Mutations in a nanobody designed against a Chitinophaga Activator of Hsp90 ATPase homolog 1-like protein

Target sequence: MSTPGKTTGHTASQGWEIGVRRTFALSPAAAWETLFSQPILGIWLDNEANIAFQKGDTYTTASGITVTVTSVTEVKVIRMKWQQKGQADTSTLQIRVIPAKDKTTISFHHEWLANGAERESMKTYWTHVLDAIGHTLKG

Starting nanobody, numbered sequentially: QVQLVESGGGLVQVGGSLRLSCVVSGSVSELGPMGWYRQAPGKRREMVADISSSGSPYYAGSVKGRFTISRDNAKKTSYLQMNNVKPEDTGVYYCRLFSYYTYWGQGTQVTVSS

The predicted pose of the binder on its target:
Amino acid sequence: MSTPGKTTGHTASQGWEIGVRRTFALSPAAAWETLFSQPILGIWLDNEANIAFQKGDTYTTASGITVTVTSVTEVKVIRMKWQQKGQADTSTLQIRVIPAKDKTTISFHHEWLANGAERESMKTYWTHVLDAIGHTLKG
Amino acid sequence: QVQLVESGGGLVQVGGSLRLSCVVSGSVSELGPMGWYRQAPGKRREMVADISSSGSPYYAGSVKGRFTISRDNAKKTSYLQMNNVKPEDTGVYYCRLFSYYTYWGQGTQVTVSS
Repeated sequence: MSTPGKTTGHTASQGWEIGVRRTFALSPAAAWETLFSQPILGIWLDNEANIAFQKGDTYTTASGITVTVTSVTEVKVIRMKWQQKGQADTSTLQIRVIPAKDKTTISFHHEWLANGAERESMKTYWTHVLDAIGHTLKG
Repeated sequence: QVQLVESGGGLVQVGGSLRLSCVVSGSVSELGPMGWYRQAPGKRREMVADISSSGSPYYAGSVKGRFTISRDNAKKTSYLQMNNVKPEDTGVYYCRLFSYYTYWGQGTQVTVSS
């Protein structure tokens, strides 16, 4: 039973938000390298992506998603503005690789989403992305 | 066809040393991170070490300080130098390559005896 007056996935500091994560058997550096290389880059962004992922870089996918990198700490965290085609509002995507003993957790966290419906849509999207990443890494 | 071929496995005494090699044969679109994994009987395959395409190594806690991973990109080869081996190092050692596809070798047996 939910707590009265509280909206799941909505916070004052991050707005509507969702995070999904999964742990994989490879190092943080290997996870980072594969996340920003094909084919995994094509799973979460675009098969045609031509972006170096440095602060200020921008890229628009074939489907109309525009990302702008706002900060990056190599092999730790990258943050980018994320704007879907036809939407005025911009959300923030954060991707992290987190050491977990002898494994690495890959985390997608999406903040400042427009509403609860978009939150649920992005939860489904990032969960599917993690499933596909897992299949690719297994070989 | 791409193949990963391990060599250098065998019998080694406790406290001894062994060097494993993994050669990538065939055409790969890129030579990404390479790794070594091991599986003891009745256990899950676990990461031992991996190394990024630029040469940054990473080690499981159980082998850190005893094992060294390296690579020679010109030869499409990764190496695992196993020093001061322990009984718990016994298992089948598999190499792994992250290219466009993920590839695994067939494995090489390492047996640590007293």

All structures and binding outcomes described here were computed, not measured in experiments.

(1) The first design combined Y58E in CDR2 with R96H in CDR3. Y58 had packed against target S27 and P28 and hydrogen-bonded to the K101 backbone, while R96 had bonded to the target backbone at A25 and L137. The pair ranked far lower than the starting sequence, which remained the baseline. No reliable binding mode emerged, so the loss could not be assigned to either mutation.

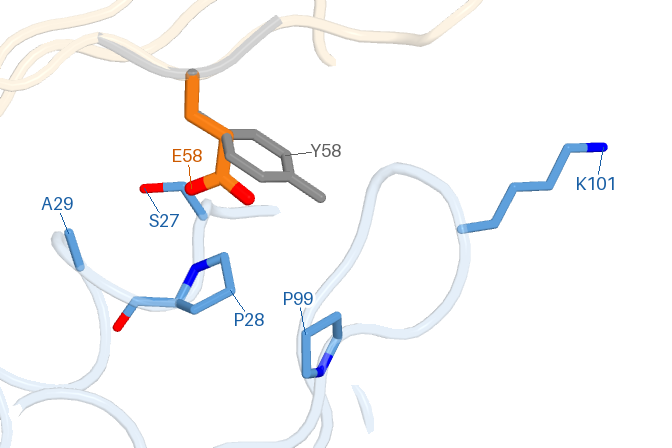
Y58E overlaid on the baseline pose near target S27, P28 and K101, with the old side chain gray, the new one orange and target residues blue. In every panel, a dashed line is a polar contact in that particular model; only those that persist from model to model count as bonds in the text.

(2) S53K in CDR2 was paired with R96F. S53 had hydrogen-bonded to target E33 through both its backbone and its side chain. The predicted effect was strongly negative, and the nanobody could not be placed with confidence. Lysine might have complemented E33, but phenylalanine could not replace arginine's hydrogen bonds.

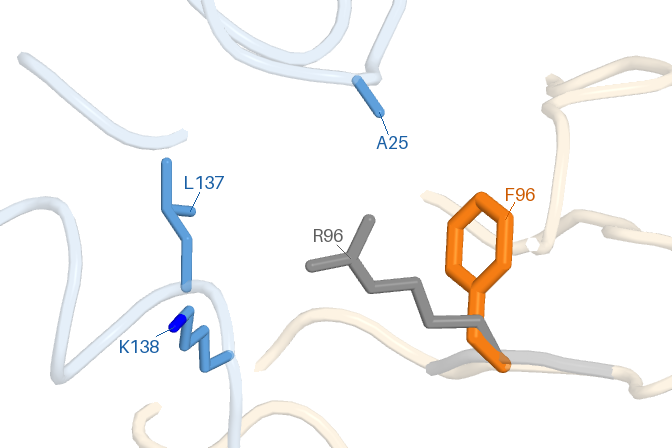
R96F overlaid on the baseline pose near target A25, L137 and K138.

(3) Y100V replaced a CDR3 tyrosine that lay against target Q38 and P39. This single mutation was expected to reduce affinity sharply. Valine only grazed the two residues, suggesting that it was too short to cover the surface reached by the aromatic ring.

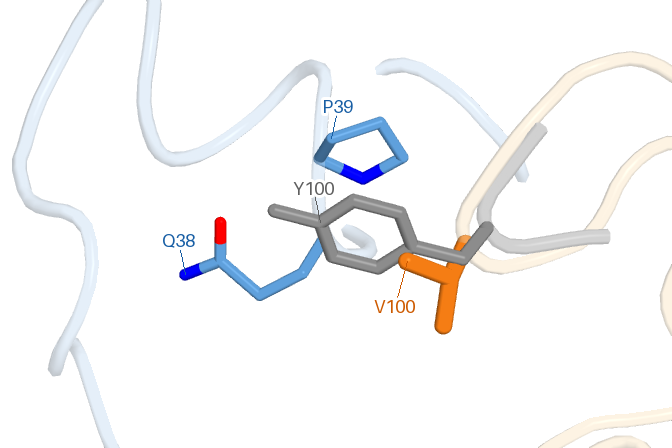
Y100V beside target Q38 and P39.

(4) D50R in CDR2 accompanied R96Y. D50 had rested against target S27, hydrogen-bonding to its backbone and side chain. The design was far inferior by the score and gave no dependable model of the complex. A long, positive arginine probably could not take over aspartate's role as an acceptor, although R96Y may also have contributed.

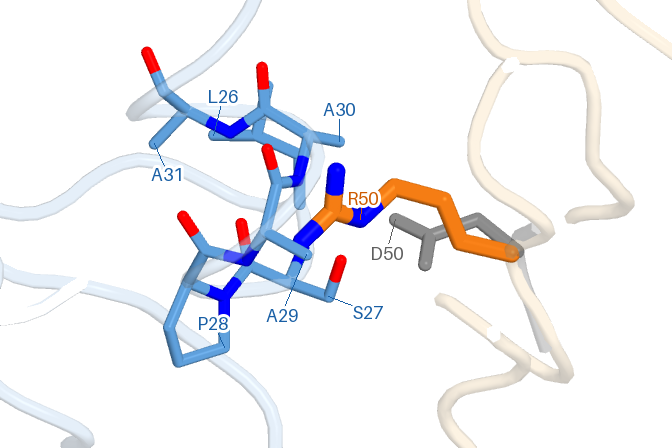
D50R overlaid on the baseline pose near target residues L26 to A31.

(5) Y58F removed the hydroxyl that had bonded to target K101. It came with T102F, at a CDR3 position that had bonded to the target T136 backbone and touched L137, K138 and G139. This design ranked higher and became the baseline. F58 stayed against target S27 and P28 and added D102, while binder F102 spread over target T34, P39, I40, T136 and L137. The added nonpolar packing may have outweighed the lost hydrogen bonds, including that from binder R96 to target A25, and the lost contacts of framework M47.

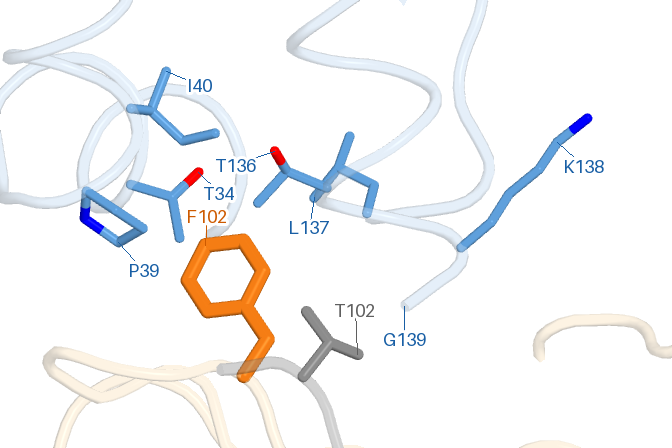
T102F among target T34, P39, I40, T136 and L137.

(6) S53Y altered the serine bonded to target E33, and F102L shrank the ring spanning target T34 to L137. The pair was expected to reduce affinity greatly. Y53 kept only the backbone bond to E33, L102 reached only target T136 and L137, and binder F98 lost target T34. Either the missing serine bond or the thinner packing could have been responsible.

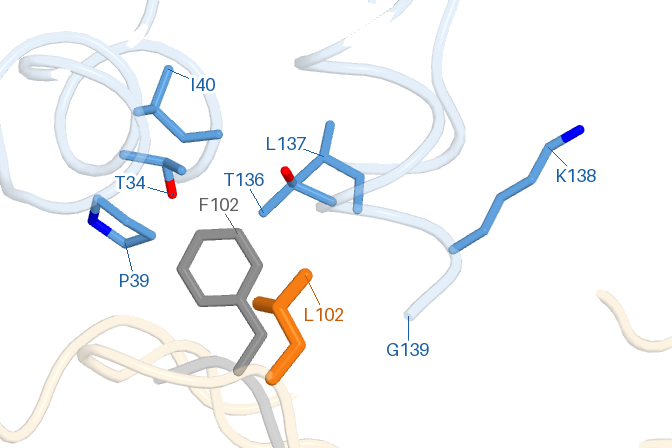
F102L among target T34, P39, I40, T136 and L137.

(7) P33Y changed a CDR1 proline that sat against A30 and E33 in a target helix. The design ranked much lower, and its binding geometry was uncertain. Tyrosine may have been too bulky so close to the helix, or the loop may have needed proline's rigidity.

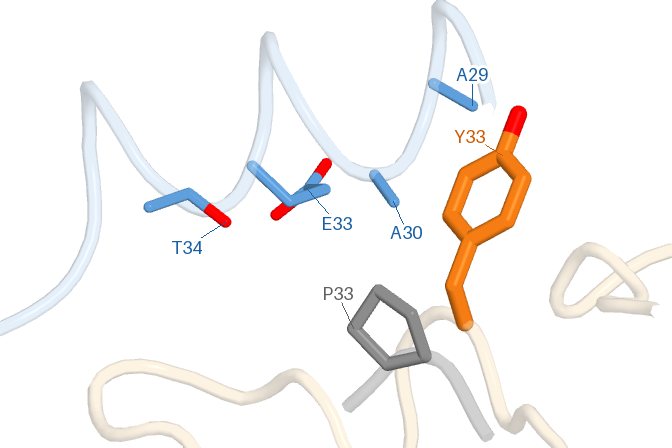
P33Y near target A29, A30, E33 and T34.

(8) F58W enlarged the ring that contacted target S27, P28 and D102. The score was essentially unchanged, and the baseline kept F58. Tryptophan retained S27 and P28 but not D102, so the site appeared to accept a larger ring without rewarding it.

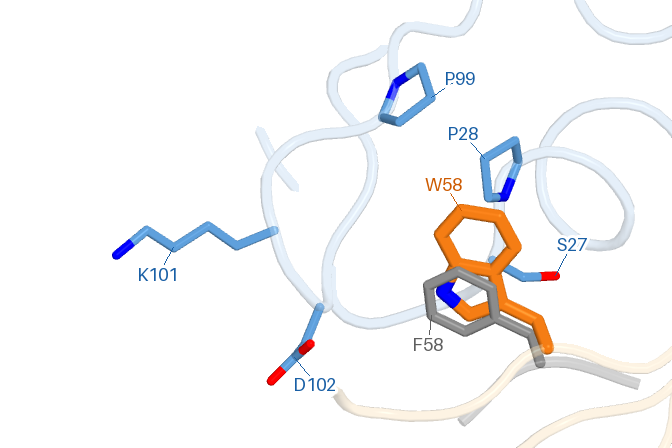
F58W near target S27, P28, K101 and D102.

(9) F98L shortened a CDR3 residue that had packed against target L26, T34 and L137, while F102T restored the original threonine in place of the broadly packed ring. The design was superior by the score, and both mutations entered the baseline. L98 touched only target L137, and T102 regained its bond to the T136 backbone alongside contacts with L137 and G139. Binder M47 recovered target L26, and binder Y100 recovered target P39. Smaller side chains may have let their neighbors settle closer, but neither mutation was tested alone.

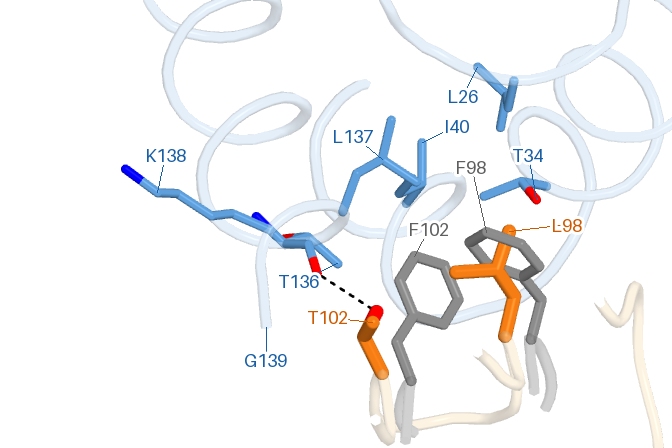
F102T and F98L near target L26, T34, T136, L137 and G139.

(10) P33I replaced the proline on target A30 and E33, and T102I removed the hydroxyl bonded to target T136. The predicted effect was large and negative. The nanobody shifted, leaving I33 on target A29 and E33 and I102 on T136, with new CDR3 backbone bonds to target S37 and Q38. These apparently did not compensate for losing the bonds from binder Y37 and D50 to the target backbone at A25 and S27.

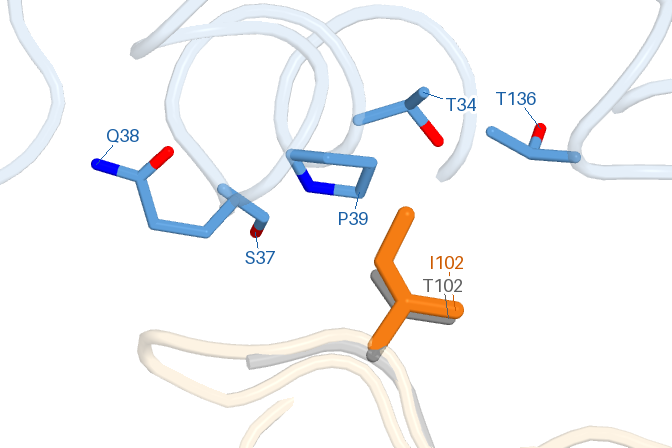
T102I near target S37, Q38 and T136, with the baseline overlaid on the variant's pose.

(11) S52F in CDR2 was combined with S99G in CDR3. Both serines had made only marginal contact, S52 with target A29 and E33, and S99 with target Q38 and P39. The design ranked far below the baseline and lacked a well-defined placement. The earlier contacts did not explain this, though crowding by phenylalanine or loosening of the loop by glycine was plausible.

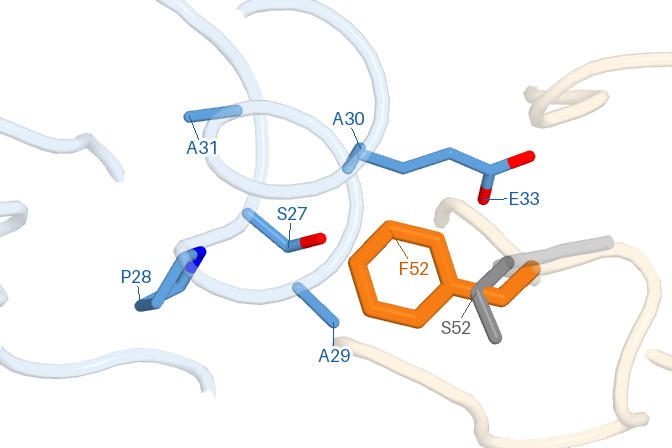
S52F overlaid on the baseline pose near target A29, A30 and E33.

(12) S52T alone added a methyl group to the serine that skimmed target A29 and E33. The mutation was expected to enhance affinity and was carried into the baseline. T52 now packed against A29, probably filling a small gap while retaining a hydroxyl.

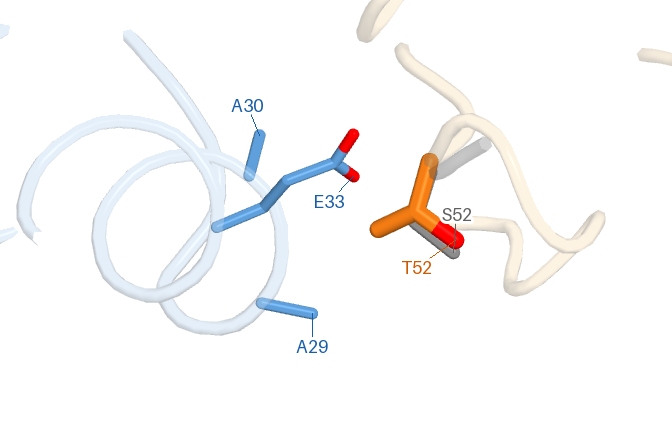
S52T beside target A29, A30 and E33.

(13) P33F and Y100L changed the residues lying on target A30 and E33 and on target Q38 and P39, respectively. By the score, the result was greatly inferior, and no trustworthy complex was predicted. Each mutation resembled an earlier unfavorable one, a large ring at 33 or an aliphatic residue at 100, so both may have contributed.

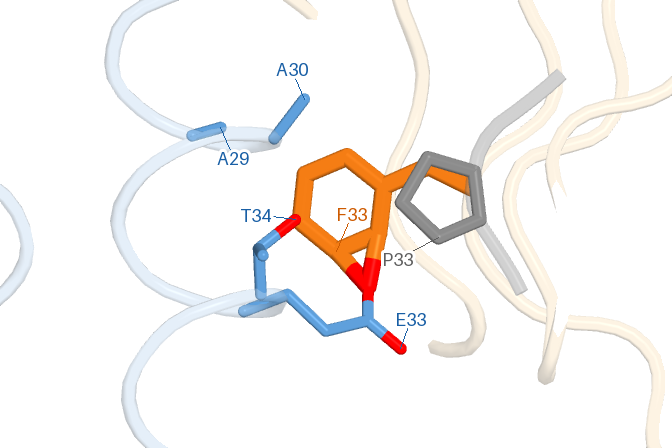
P33F near target A29, A30, E33 and T34.

(14) D50L removed the carboxylate bonded to target S27, and F58Y returned a hydroxyl to the ring on target S27, P28 and D102. The predicted effect was heavily negative. The nanobody bound differently in the model, with Y58 against target P39 and L50 scarcely reaching it. Because tyrosine had suited the original pose, loss of the aspartate's bonds was the likelier cause.

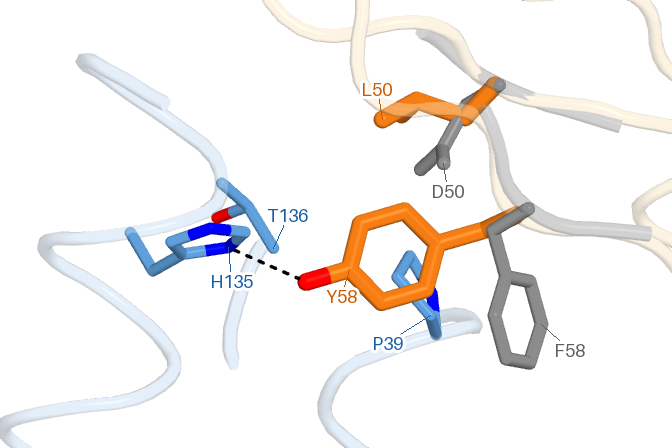
F58Y and D50L near target P39, H135 and T136, with the baseline overlaid on the variant's pose.

(15) S53Y again replaced the serine bonded to target E33, this time with F58Q at the ring covering target S27 and P28. The design ranked much lower, and its position on the target was unresolved. Losing a short hydrogen-bond donor and a flat packing surface together may have destabilized the CDR2 contact.

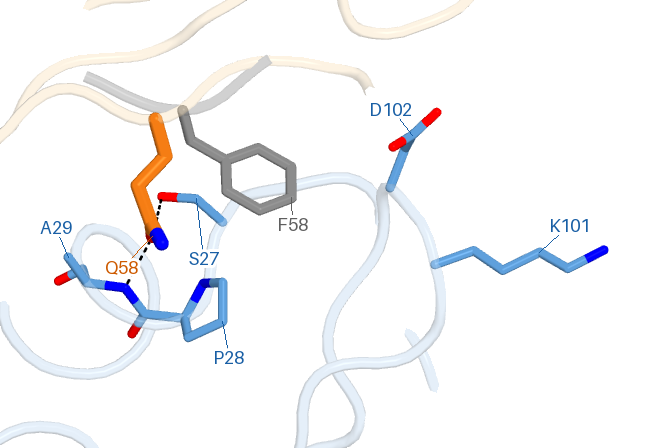
F58Q overlaid on the baseline pose near target S27, P28 and D102.

(16) P33Y and D50F put aromatic rings in place of the proline on target A30 and E33 and the aspartate on target S27. The combination was expected to reduce affinity severely. Both rings lay against target P39 in a different binding mode, suggesting that the original site could not accommodate the pair.

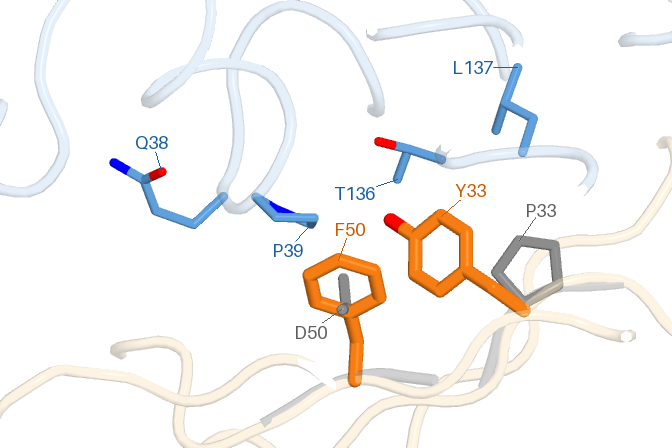
P33Y and D50F near target Q38 and P39, with the baseline overlaid on the variant's pose.

Design 12 was the best overall. It carried S52T, Y58F and F98L, ranked far higher than the starting nanobody and had a confidently predicted interface.

Final sequence: QVQLVESGGGLVQVGGSLRLSCVVSGSVSELGPMGWYRQAPGKRREMVADITSSGSPFYAGSVKGRFTISRDNAKKTSYLQMNNVKPEDTGVYYCRLLSYYTYWGQGTQVTVSS

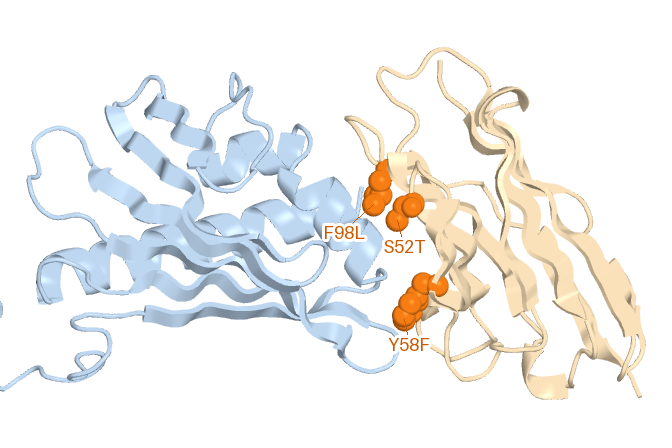
The final complex, with the target pale blue, the nanobody pale orange and side chains that differ from the start as orange spheres.

The predictions favored short polar side chains along the target stretch from S27 to E33: binder D50 to bond with S27, T52 to pack on A29 and S53 to bond with E33, with a compact P33 alongside. They favored aromatic rings over the target's prolines, with binder F58 on P28 and Y100 on P39. Near the target's C-terminus, the preferred combination was binder L98 on L137 and T102 bonded to the T136 backbone, although phenylalanines at both positions were also accommodated. The framework completed the interface, with Y37, G61 and W104 bonding to target A25, D102 and K138, respectively, and M47 packing on target L26.

The clearest changes to avoid were tyrosine at binder position 33 and valine at 100, each unfavorable on its own. Designs that replaced binder D50, S53 or R96, or put phenylalanine at 52 or a polar, nonaromatic residue at 58, also ranked far lower. Those changes were only tested in pairs, however, and R96 was not among the final contacts, so their individual costs remained uncertain.